# Redesigning a minibinder for TrmB

The target is the sugar-specific transcriptional regulator TrmB.

Target sequence: MGSEVFQKVIRQNEVLISLLGRIAFTEDKVREIVTKNKRVDLRVKYIEGYNACDGNKTITEIAKIIGVDTSTASPIFNDWEDIGIIYESHKKGTRARYYRKIFPI

Starting binder: RRRRRRRRREDEDEDEDEELRALYRRARRVERRERRFLLRHEDDDSEEAEAKLFEFQLELLGLLYEMLRLRRRRRRRQ

Every structure and binding outcome here is a computer prediction, not a measurement.

## Trial 1: Y24A/R35L/D43Y/L53M

Does the binder bind better with these changes?

Result: No, it is predicted to bind far worse. Binder Tyr24 covered target Leu20, Gly21, Ala24 and Phe25 and hydrogen-bonded to Gly84's backbone, whereas alanine hardly reaches the surface. Binder Met53 also loses target Met1. No single change can be blamed.

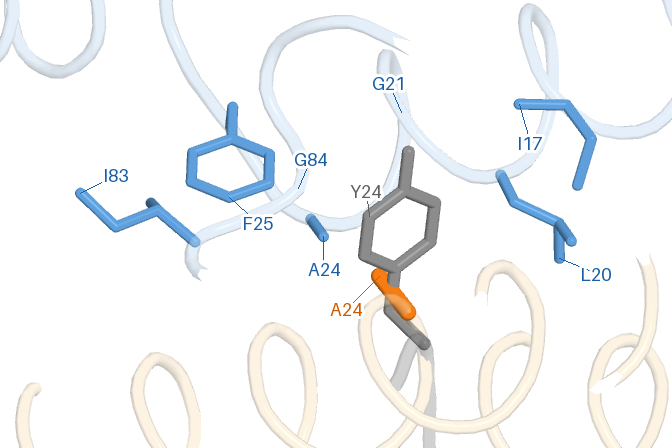
Y24A near target Leu20, Phe25 and Gly84, with the old side chain gray, the new one orange and target residues blue. Dashes in these pictures mark polar contacts in a single prediction; only those that persist from model to model count as bonds in the text.

## Trial 2: Y24N/E34T/E42P/D45E

Is this variant at least as good as the baseline?

Result: Yes, the predictions are about level, so the baseline stays. Binder Asn24 keeps only target Ala24, and Thr34 drops the hydrogen bond to target Asn13. The tyrosine ring seems dispensable, though a new salt bridge from binder Arg32 to target Asp82 may compensate.

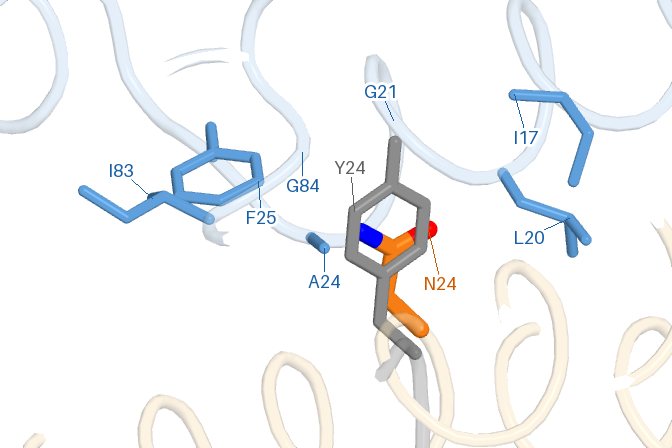
Y24N beside target Ala24, Phe25 and Gly84.

## Trial 3: L38Y/D44M/L60S/R71E

Are these changes bad news for binding?

Result: Yes, predicted binding suffers badly. On the binder's second helix, Ser60 and Glu71 only graze target Leu16 and Ile23, which their predecessors rested against. Polar groups probably cover these greasy residues poorly. Binder Met44 also loses a backbone hydrogen bond to target Met1.

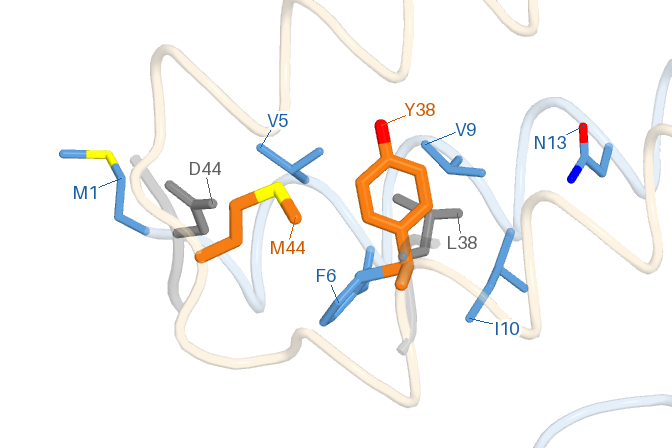
L38Y and D44M near target Met1, Val5, Phe6 and Val9.

## Trial 4: Y24N/D45E/R72A/R76A

Does this combination improve binding?

Result: Yes, predicted binding improves, making this the baseline. The contacts don't explain why: binder Asn24 and Glu45 lose interactions, and positions 72 and 76 have no steady contact before or after. Removing two arginines lowers the binder's positive charge, which might help indirectly.

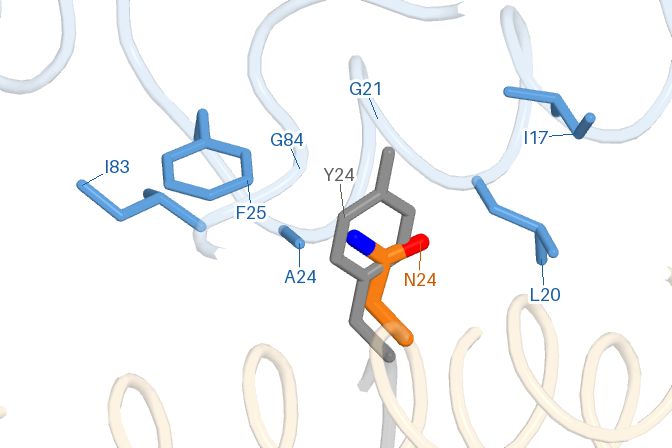
Y24N among target Leu20, Ala24 and Gly84.

## Trial 5: R25A/R28Y/R35F/E42A

Does this variant hold its own against the baseline?

Result: No, it falls short in the prediction. Binder Tyr28 trades target Ile17 and Ile86 for Glu81, Tyr87 and Glu88. Binder Phe35 reaches target Phe6 and Ile10 but cannot keep arginine's hydrogen bond to His90. New contacts alone do not guarantee a gain.

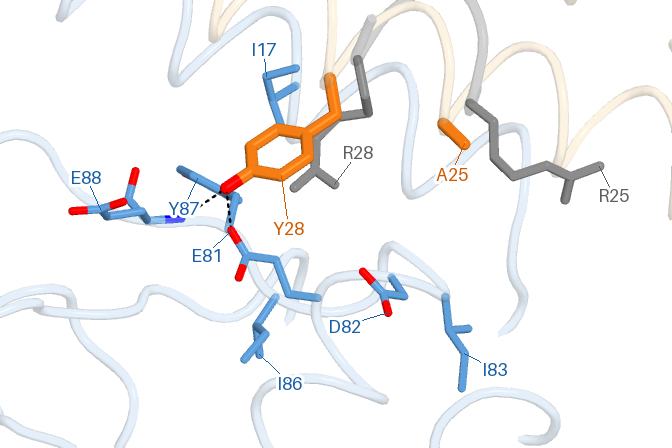
R28Y and R25A near target Glu81, Ile83 and Tyr87.

## Trial 6: R21A/N24V/L64M/L68V

Do these changes hurt binding?

Result: Yes, predicted binding drops sharply. Binder Ala21 escapes the like charge of target Lys29 but abandons Ala24 and Phe25. The shorter Val68 nearly loses target Ile23. Thinner coverage here may outweigh binder Met64's added reach to target Leu16 and Leu19.

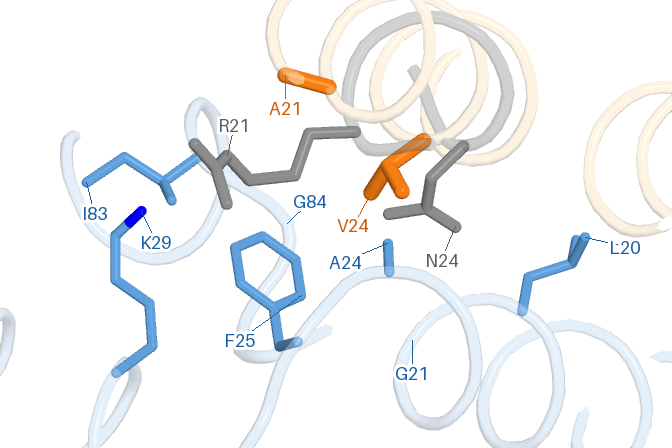
N24V and R21A near target Ala24, Phe25 and Lys29.

## Trial 7: R28L/R35L/L39A/R71K

Is binding stronger with this set?

Result: Yes, it is predicted to be stronger, and all four changes carry forward. Binder Leu28 gives up arginine's hydrogen bond to target Ile86's backbone and nestles among Ile17, Gly84, Tyr87 and Ile102, a largely nonpolar patch that plausibly suits leucine. Binder Leu35 moves from target His90 to Tyr87 and Ser89, Ala39 meets His90, and Lys71 lies against Ile23. Binder Arg32 gains a salt bridge to target Glu81. R35L also appeared in the much poorer first trial, so credit belongs to the set.

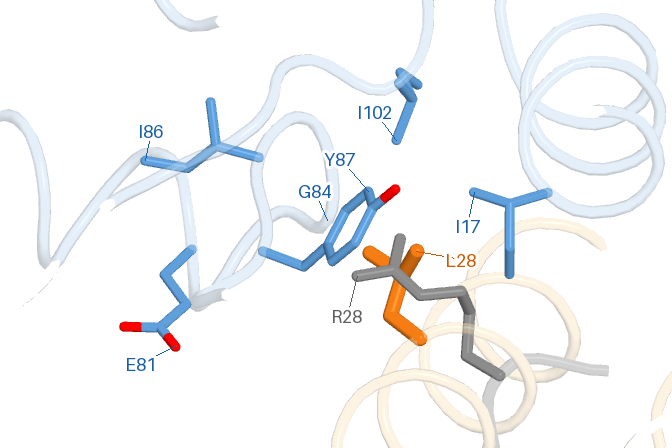
R28L among target Ile17, Gly84, Tyr87 and Ile102.

## Trial 8: E34Q/E42Q/F56Q/M67F

Can this variant match the baseline?

Result: No, its prediction falls far short. Neutral Gln42 in the binder's loop cannot keep the salt bridge to target Lys92, and binder Gln57 loses its hydrogen bond to target Gln12. Binder Phe67 meets the same residues as methionine did, though a rigid ring may fit less comfortably.

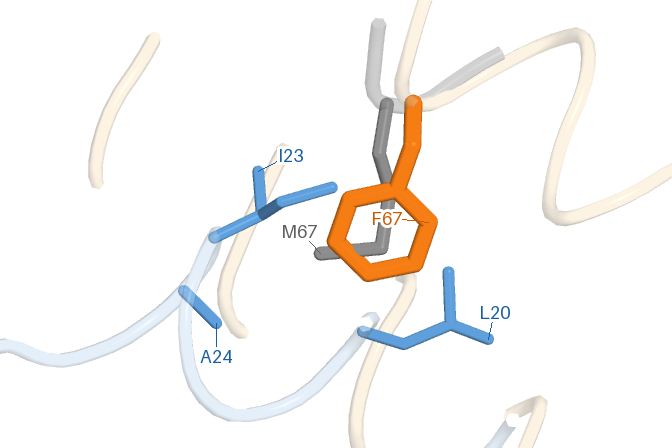
M67F against target Leu20, Ile23 and Ala24.

## Trial 9: R32F/E34D/L60D/L61I

Does binding suffer with these changes?

Result: Yes, the prediction is far worse, with no reliable placement of the binder, so new contacts are unknown. Binder Arg32 had paired with target Glu81 and Glu88, while Leu60 and Leu61 covered target Leu16. Putting charged aspartate against that leucine is probably costly.

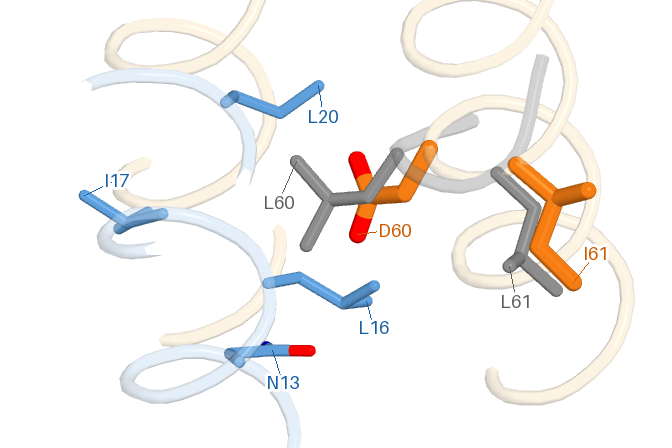
L60D and L61I near target Asn13 and Leu16.

## Trial 10: L28W/E31D/F54L/K71A

Do these changes tighten binding?

Result: No, predicted binding is much weaker. Binder Trp28 loses target Ile102, the shorter Asp31 loses Tyr87, Leu54 leaves Val5 and Val9, and Ala71 only skims Ile23. Nonpolar contact thins along both binder helices, a likely cause.

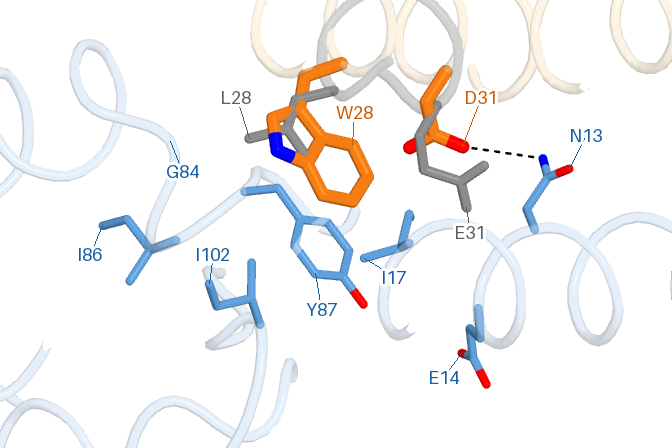
L28W and E31D near target Asn13, Ile17 and Tyr87.

## Trial 11: L35R/E50L/Q57N/L64R

Does this variant clear the baseline's bar?

Result: No, it is predicted to miss by a wide margin. Binder Arg35 leaves target Tyr87 for a salt bridge with Glu14, but sits near the like charge of Arg100. Binder Asn57 loses target Val9 and Gln12, and Arg64 brings a charge to target Leu20, probably a poor match.

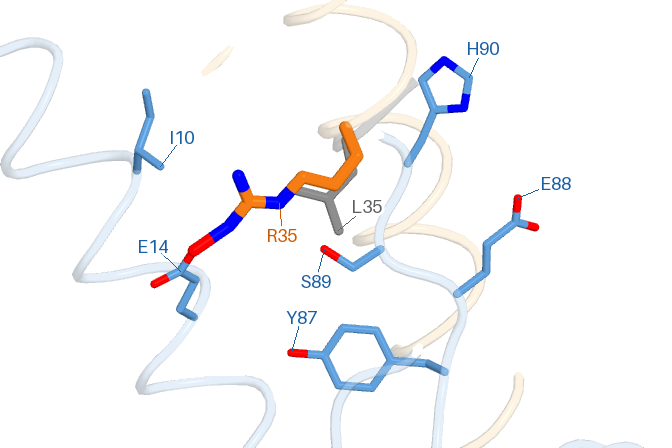
L35R near target Glu14, Tyr87 and Ser89.

## Trial 12: R32H/L38K/A39L/L60F

Is this set a setback?

Result: Yes, predicted binding declines. Binder His32 loses the salt bridges to target Glu81 and Glu88, and Lys38 withdraws from the hydrophobic Phe6 and Ile10. Binder Phe60 spreads across target Leu16, Ile17 and Leu20 without rescuing the set.

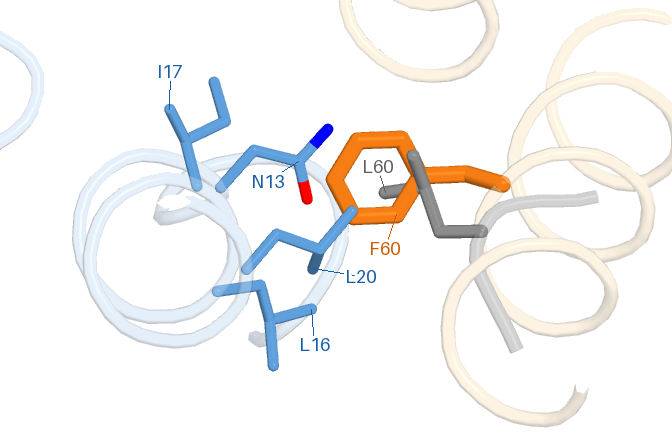
L60F beside target Leu16, Ile17 and Leu20.

## Trial 13: E34F/L35V/E45H/F54W

Does the binder do better with these changes?

Result: No, predicted binding is about the same, so the baseline stays. Binder Phe34 swaps a hydrogen bond to target Asn13 for contact extending to Val9 and Ile10, while Trp54 keeps Val5 and Val9. The added nonpolar contact may offset losses, including binder His45's departure from target Met1 and Phe6.

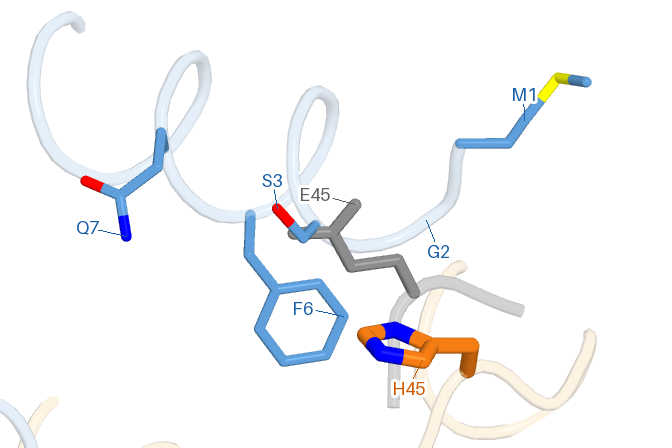
E45H near target Gly2, Ser3 and Phe6.

## Trial 14: A27V/E34K/E45F/L60W

Does this variant keep pace with the baseline?

Result: No, its predicted binding trails far behind. Binder Lys34 and Phe45 lose hydrogen bonds to target Asn13 and Ser3, but the previous trial tolerated similar losses. Bulky Trp60, which shifts from target Asn13 toward Leu20, is another suspect.

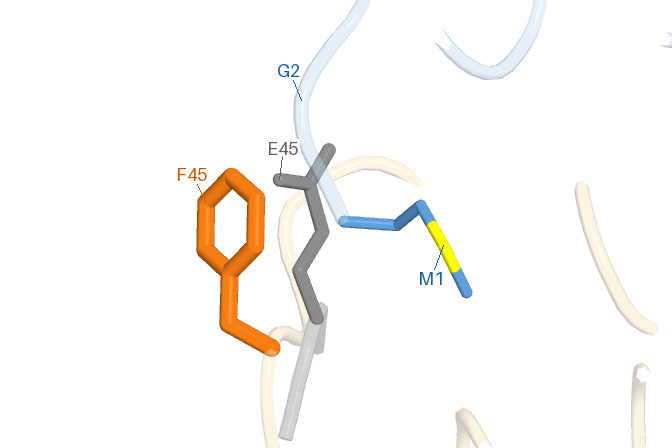
E45F near target Met1 and Gly2, with the old binder laid onto the new pose.

## Trial 15: L20T/N24L/A49E/Q57M

Do these changes cost any binding?

Result: Yes, predicted binding weakens. Binder Leu24 covers more of the target, including Leu20 and Phe25, but loses the hydrogen bond to Gly84's backbone. Binder Met57 cannot reproduce glutamine's hydrogen bonds to target Gln12 and Asn13, which may be the price of going nonpolar there.

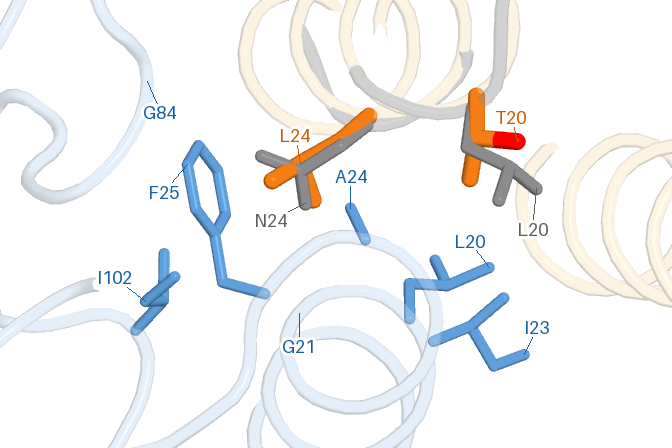
N24L and L20T near target Ile23, Ala24, Phe25 and Gly84.

## Trial 16: R25Y/L60N/L64W/M67Y

Does this combination bind better?

Result: No, it is predicted to be far worse, and no dependable bound structure emerges. Binder Leu60, Leu64 and Met67 had lined the target helix from Leu16 to Ala24. A polar residue and two large rings could spoil that fit.

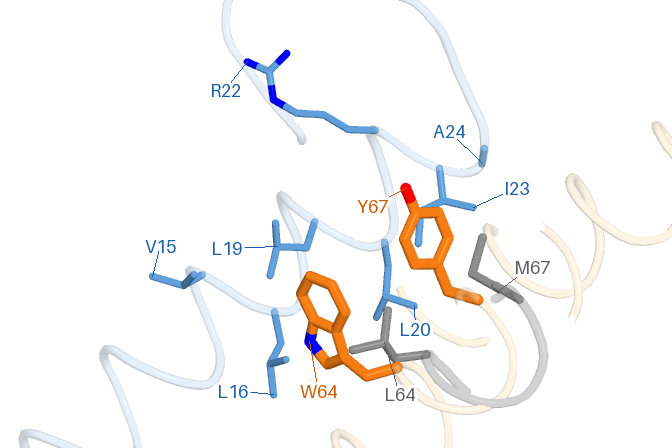
M67Y and L64W near target Leu16, Leu20 and Ile23, with the variant laid onto the earlier design's pose.

## Trial 17: L28I/R32Q/A49T/M67S

Does this variant measure up to the baseline?

Result: Yes, it roughly matches in the prediction, without replacing it. Binder Ile28 keeps target Gly84 and Tyr87, Thr49 settles against Phe6, and Ser67 retains only Ile23. Binder Gln32 loses the salt bridges to target Glu81 and Glu88, suggesting they are not essential.

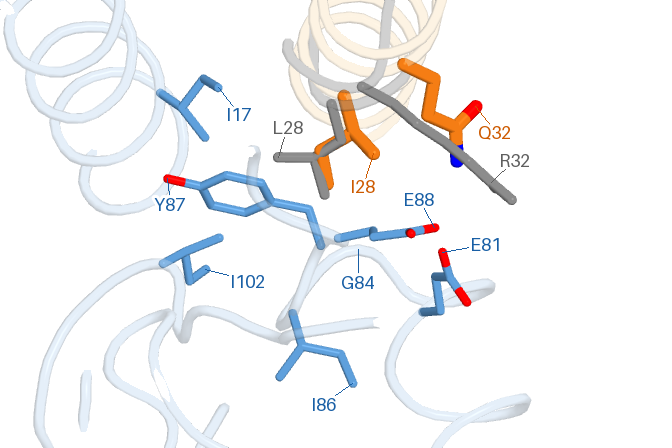
L28I and R32Q near target Glu81, Tyr87 and Glu88.

## What TrmB wants from a binder

The best design comes from trial 7 and carries Y24N/R28L/R35L/L39A/D45E/R71K/R72A/R76A. Its modelled interface is confident, and it is predicted to bind far better than the start.

Final binder: RRRRRRRRREDEDEDEDEELRALNRRALRVERRELRFLARHEDDESEEAEAKLFEFQLELLGLLYEMLRLKARRRARQ

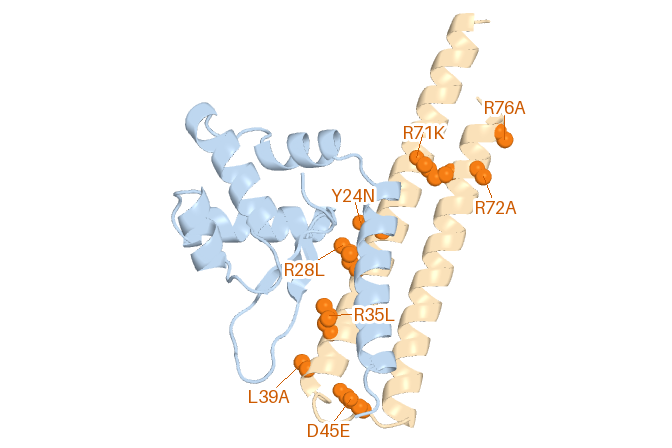
The final complex, with the target pale blue, the binder pale orange and side chains that differ from the start as orange spheres.

Changes came in groups, so preferences at single positions are inferences.

The predictions favor nonpolar coverage of the target's first helix: binder Leu38, Leu53 and Phe54 around Val5, Phe6, Val9 and Ile10, then Leu60, Leu61, Leu64 and Leu68 along Leu16, Leu20 and Ile23. They also favor medium-sized aliphatic side chains at binder positions 28 and 35, beside the target's Tyr87 strand.

Polar groups look best where they have partners, notably binder Gln57 with target Gln12 and Asn13, and Asn24 with Gly84's backbone. The salt bridges from binder Arg32 and Glu42 appear more negotiable.

The predictions argue against replacing binder Leu60 or Leu64, since every variant that did so fared worse, whether the newcomer was polar, charged or bulky. Aromatic rings at binder positions 28 and 67 also look best avoided.